Redesigning a minibinder for an Adhaeribacter STAS domain-containing protein

The target is a STAS domain-containing protein from Adhaeribacter: MQIFTRLQKNSYIVALNGKLDTENAVTVQDILLEALLLDTKEVMVDCEGLEDVSPSSLKSFVSTIRNLQQNRIGVVLIGVSQALNELFSVIGLNDFTRRLPSSVLISDDSLVDLYFCEL

The starting minibinder is: SRYLFARIRGKLYRIDPIPSPNPPPDEVREIPADSPNGVRVQDGNIVYYVELEDATPEEREALVRKLIRFLKRLRQ

Computed backbone of the complex, before any changes:
Amino acid sequence: MQIFTRLQKNSYIVALNGKLDTENAVTVQDILLEALLLDTKEVMVDCEGLEDVSPSSLKSFVSTIRNLQQNRIGVVLIGVSQALNELFSVIGLNDFTRRLPSSVLISDDSLVDLYFCEL
Amino acid sequence: SRYLFARIRGKLYRIDPIPSPNPPPDEVREIPADSPNGVRVQDGNIVYYVELEDATPEEREALVRKLIRFLKRLRQ
């Protein structure tokens, strides 16, 4: 799992790349909860590189996002795969989060992907 | 809300639209940034800004080219 974080104005951006499992669940939780210590109103979780979520790690992920929401931090999930979106819907995550679909506008050389998204 | 992002080696950057205080050029073009990692592209009265952290010169150039191409397609 590679995790990148970036603070841009009032948004805390966390990119997840790989599989979320028991080896990295606590690390992901700790990284997301850092938003509580930042002066931010929004967490954007980039799930485009999120290949899978193990069942054992799903509860930790959902409870972390619920914690952020309960502390009035909006959570936006970006680029969730169809399979994961179905899983997240079944467990009720959609009730606490917003979705931004991933739309690759130009991807002719794979060095940089440019995205335009509307809510 | 509308969002414009760049993804470079798994990192996501939000590209921020900033109002330009000066009269715009008639073209979409890169303009100088105040930092070596900054990218600024002007389209009319809006400057699109992003601060990259560890992008290569090739990755930076690809972002600039793609952003200009996208903005020109919007006919703005």

Every structure and outcome here comes from computer prediction, and none has been measured in the lab.

The binder's D16, on its third strand, only grazes the target's Q8 and K9. Does D16E make the binder less sticky in the prediction? No, it becomes stickier. E16 forms a hydrogen bond with target N10, probably because glutamate carries the same charge farther toward that loop. Several nearby contacts also rearrange, and this variant becomes the baseline.

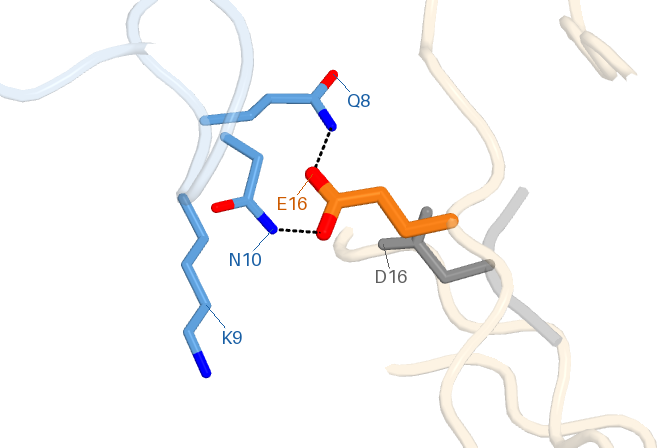
D16E near Q8, K9 and N10, with the old side chain in gray, the new one in orange and target residues in blue. These views use one predicted model apiece and draw its polar contacts as dashes; only those that persist from model to model count as bonds in the text.

On the binder's first strand, Y3 lies against target M44, V76, L100 and L119, while its backbone pairs with C117. Is Y3N predicted to favour binding or disfavour it? It strongly disfavours it. The model can no longer place the binder reliably. A small polar asparagine probably cannot cover this hydrophobic patch as the ring does, so Y3 stays.

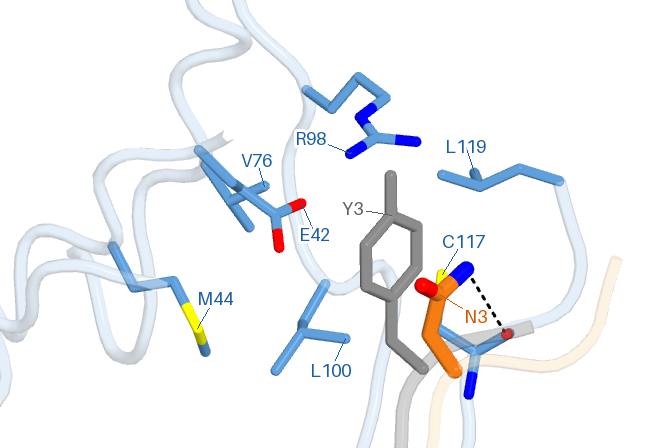
Y3N with target M44, V76, L100, C117 and L119.

L67, in the binder's helix, just brushes target L114. Is predicted binding tighter, looser or the same with L67V? About the same. Valine makes the same glancing contact, and although binder Y3 loses touch with target L119, the smaller side chain seems to cost little. The baseline keeps leucine.

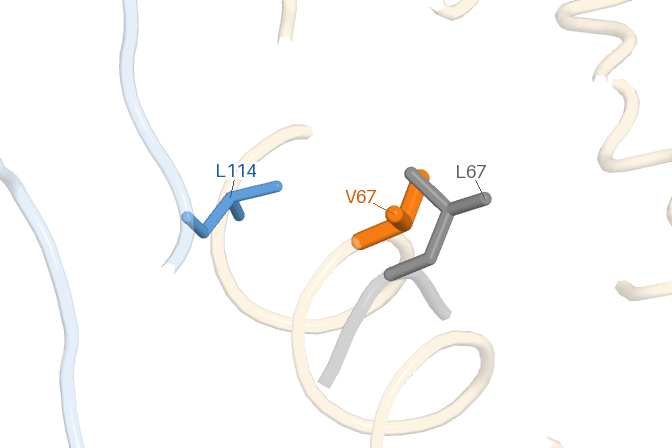
L67V beside target L114.

The binder's S1 pairs with target L119 through backbone hydrogen bonding. If we make S1H, do we lose predicted affinity? No, it is roughly kept. Histidine preserves the pairing, as one might expect of a contact that needs no particular side chain. The swap is not carried forward.

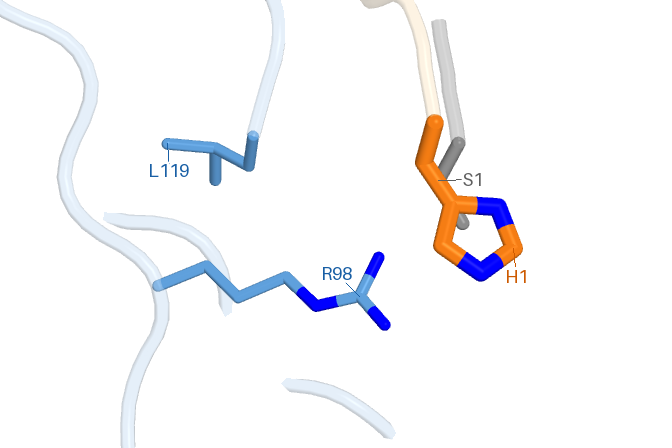
S1H near target R98 and L119.

L74, toward the end of the binder's helix, rests on target F116. Would the modelled binder hold on more firmly with L74A? No, about as firmly as before. Alanine has no lasting contact with the target, which suggests that this bit of hydrophobic packing is dispensable. The baseline is unchanged.

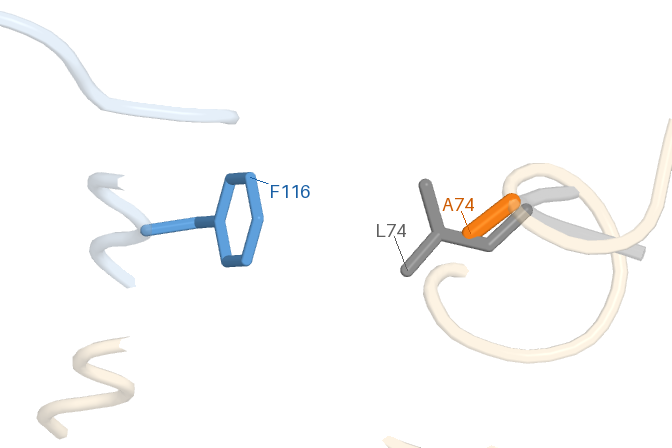
L74A beside target F116.

F70, in the same helix, nestles against target I106, L114 and F116. Where does F70M land relative to the baseline in predicted binding? On par. Methionine keeps L114 and F116 but gives up I106, and binder R2 stops packing against target E118. A flexible hydrophobic chain appears to do the ring's job adequately, though the baseline retains F70.

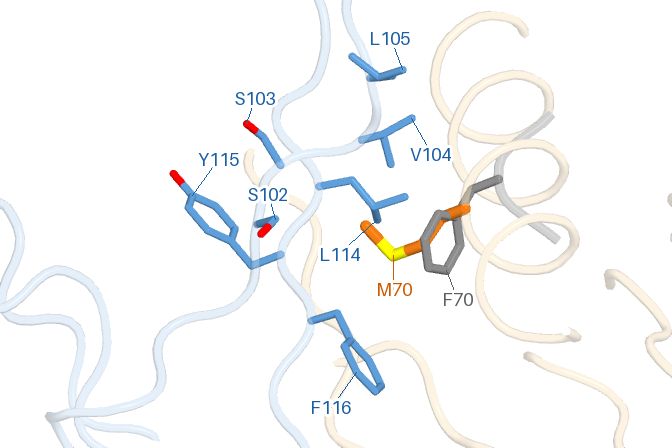
F70M among target L105, L114 and F116.

Back on the first strand, the binder's F5 sits against target M44, I78, L100 and Y115, and pairs with the backbone of Y115. Is the F5M variant expected to be less sticky? No, it is stickier. Methionine keeps all of this except L100, while binder Y3 trades its contact with target M44 for E42. The contacts offer no clear explanation, but a flexible side chain may fit the hydrophobic surface more comfortably. F5M joins D16E in the baseline.

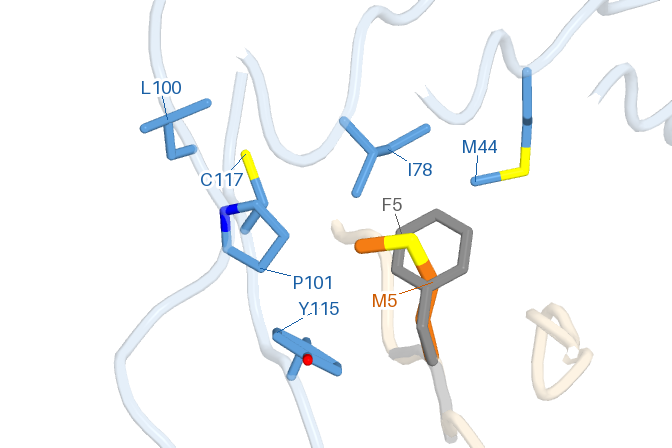
F5M with target M44, I78, L100 and Y115.

E53, in a binder loop, lies against target R6 and forms a salt bridge with it. Does E53Y favour or disfavour modelled binding? It disfavours it, by a wide margin. Tyrosine finds no stable partner, and binder L12, K66 and F70 lose some packing too. Removing the negative charge opposite R6 is the likely cause, and E53 stays.

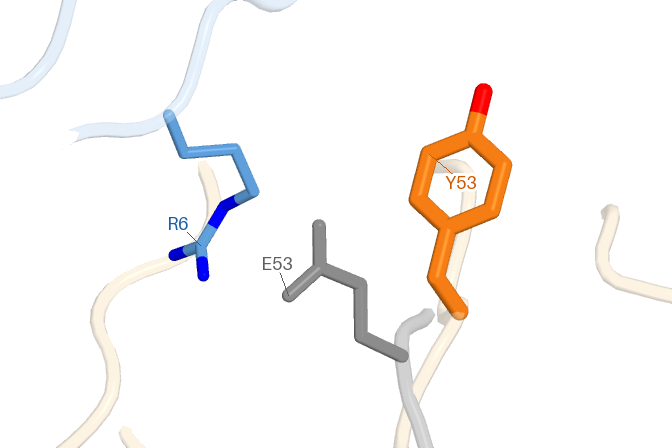
E53Y beside target R6.

In the current baseline, the binder's Y3 hydrogen-bonds to target E42, leans on E42 and V76, and still pairs with C117. What is the predicted verdict on Y3R: tighter, looser or the same? Much looser. No dependable binding arrangement emerges. Arginine could in principle pair with E42, but like asparagine it lacks the aromatic ring that this partly hydrophobic site seems to need. The swap is dropped.

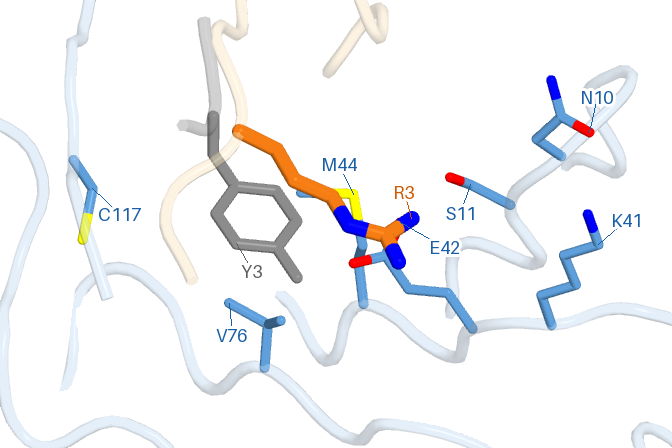
Y3R laid onto the baseline pose, near target E42, M44, V76 and C117.

L12, on the binder's second strand, tucks against target D46 and I78, and its backbone hydrogen-bonds to R6. Does L12I cost us predicted affinity? Yes, it falls sharply. The binder's position on the target becomes uncertain. Isoleucine matches leucine in size and greasiness but branches closer to the backbone, so the site is probably sensitive to shape. Leucine remains.

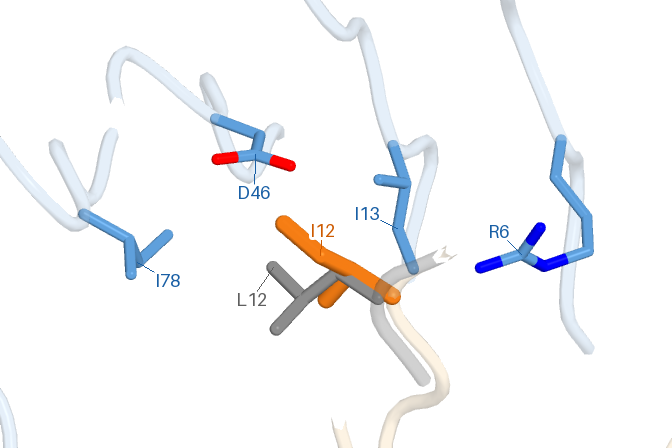
L12I laid onto the baseline pose, with target R6, I13, D46 and I78.

R69, in the binder's helix, touches target I106. Would R69K give a firmer predicted hold? No, about the same hold. Lysine keeps the positive charge but makes no consistent contact, so the touch on I106 apparently contributes little. The baseline keeps R69.

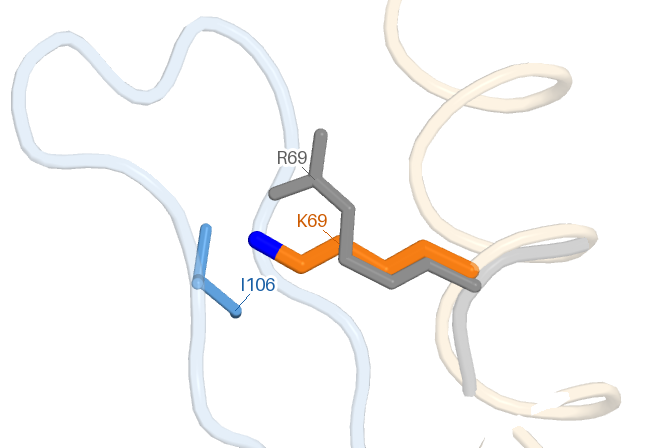
R69K near target I106.

The binder's R14, on the second strand, forms a salt bridge with target E42, hydrogen-bonds to S11 and lies against M44, while its backbone bonds to Q8. Where does the prediction put R14Y relative to the baseline? Far below it. Tyrosine retains Q8 and M44 but loses E42 and S11. This suggests that arginine's charged tip matters and packing alone cannot replace it, so R14 stays.

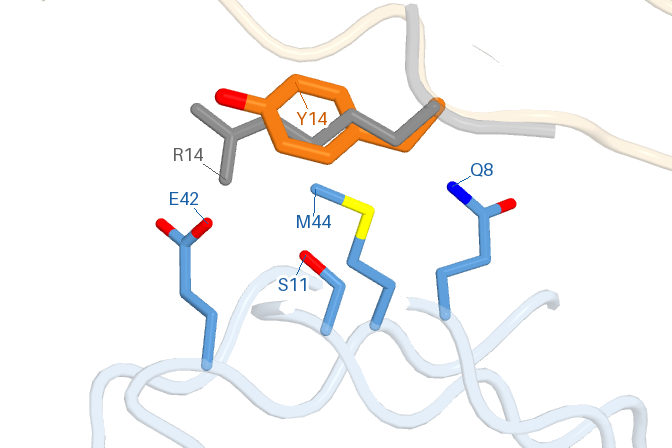
R14Y with target Q8, S11, E42 and M44.

R73, in the binder's helix, has no persistent contact with the target. Does R73W leave the modelled binder less sticky? Yes, much less. Tryptophan makes no persistent contact either, and binder K66 loses its packing against target I106. That small change does not explain so large a drop. The swap is set aside.

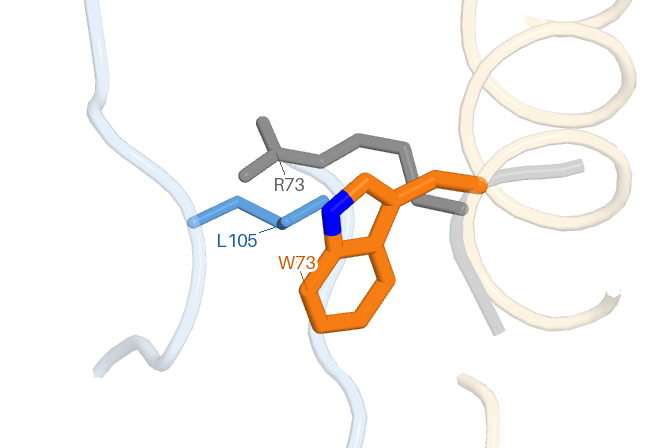
R73W near target L105.

On the first strand, the binder's R7 forms salt bridges with target D46 and E48, lies along E48 and Y115, and pairs with the backbone of D113. Is R7Y expected to favour binding or disfavour it? It heavily disfavours it. The model finds no convincing way to seat the binder. A neutral ring presumably cannot satisfy this acidic patch, and the baseline keeps arginine.

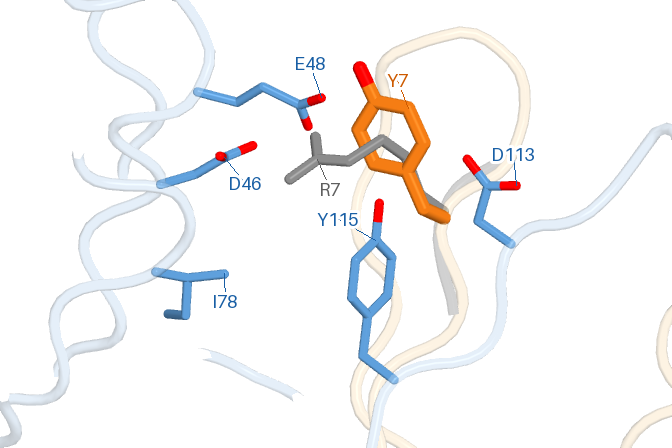
R7Y laid onto the baseline pose, with target D46, E48, D113 and Y115.

P17, on the binder's third strand, makes no regular contact with the target. Is modelled binding tighter, looser or the same with P17S? Tighter. Serine also stays clear of the target, but its neighbour E16 gains hydrogen bonds to target Q8 and the backbone of N10, and nestles against N10. Removing proline's rigid ring may free the strand to position E16 better. P17S enters the baseline.

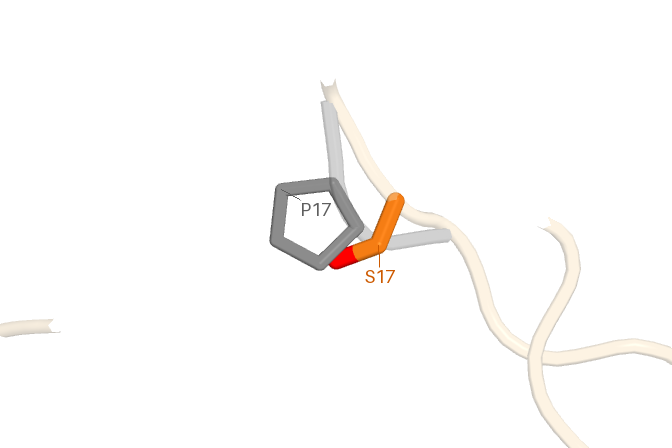
P17S, with no target residue close enough to be drawn.

The binder's L12 still sits against target D46 and I78, with its backbone bonded to R6. If we make L12E, do we lose predicted affinity? Yes, a great deal. The binder shifts, and E12 hydrogen-bonds to target Y115 in place of the old contacts. Binder S1 and Y3 also let go of target R98 and E42, respectively. Glutamate lacks the shape this site seems to prefer, and its charge may be repelled by D46. The baseline stands.

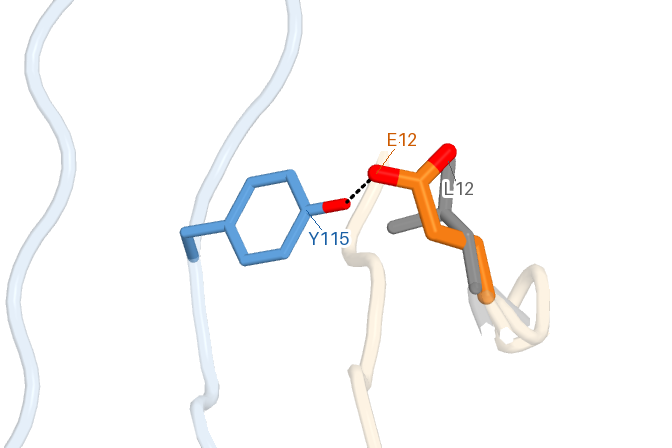
L12E with target Y115, showing the old binder laid onto the new pose.

K66, in the binder's helix, forms salt bridges with target D108 and D109, touches I106 and hydrogen-bonds to the backbone of V112. Would the binder be expected to hold more firmly with K66Y? No, about as firmly as before. Tyrosine loses the salt bridges but lies against I106, D108 and V112 and hydrogen-bonds to the backbone of D108. The added packing may offset the lost charge. The baseline keeps lysine.

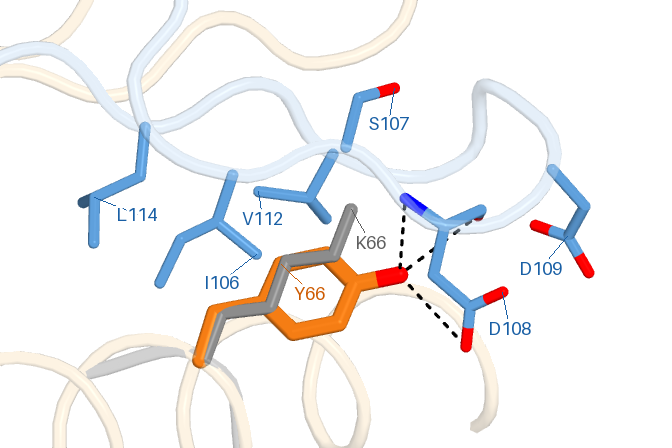
K66Y with target I106, D108, D109 and V112.

Consider again the binder's L12, lodged against target D46 and I78. Where does L12R land in predicted binding? Far below the baseline. The model gives no trustworthy placement, even though arginine's charge could complement D46. Together with isoleucine and glutamate, this points to a need for leucine's particular hydrophobic shape, and L12 stays.

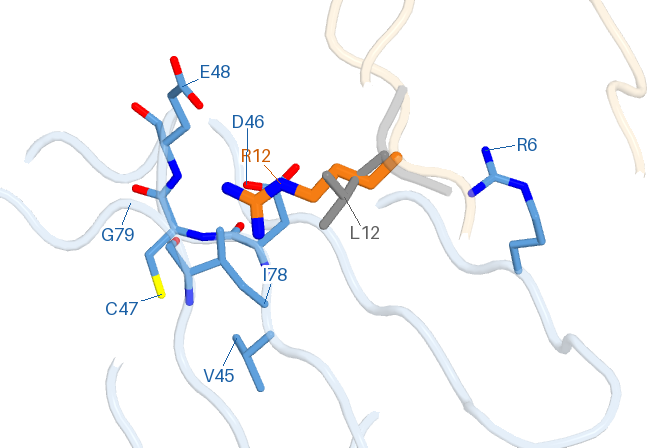
L12R laid onto the baseline pose, with target R6, D46, E48 and I78.

The best design is F5M+D16E+P17S, predicted with a confident interface and far better binding than the starting design: SRYLMARIRGKLYRIESIPSPNPPPDEVREIPADSPNGVRVQDGNIVYYVELEDATPEEREALVRKLIRFLKRLRQ

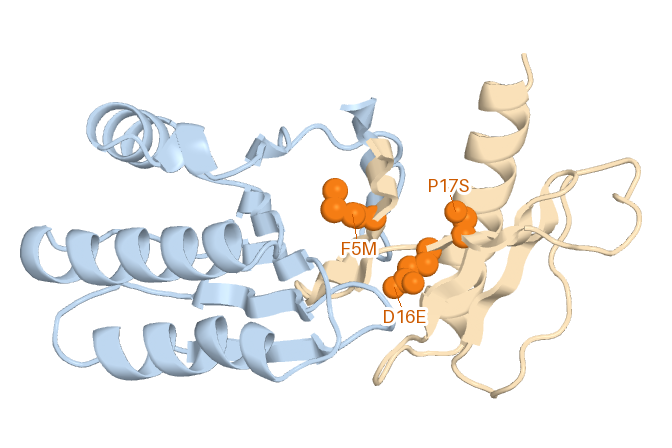
The final complex, with the target in pale blue, the binder in pale orange and the changed side chains as orange spheres.

The predictions favour a binder whose first strand pairs with the target's edge strand from D113 to L119. Its side chains should cover the target's hydrophobic patch around M44, V76, I78 and L100, with tyrosine at binder position 3, methionine at 5 and leucine at 12. Around that patch, they favour complementary charges: binder R7 facing target D46 and E48, R14 facing E42, and E53 facing R6. Glutamate at binder position 16, helped by serine at 17, reaches the target's Q8 and N10.

The binder's helix, which covers the target's 105 to 116 stretch, is more forgiving. Single swaps at 66, 67, 69, 70 and 74 leave predicted binding about level, as does histidine at position 1 on the first strand. The predictions argue against replacing Y3 with asparagine or arginine, changing the shape or charge of L12, trading R7, R14 or E53 for tyrosine, and putting tryptophan at 73.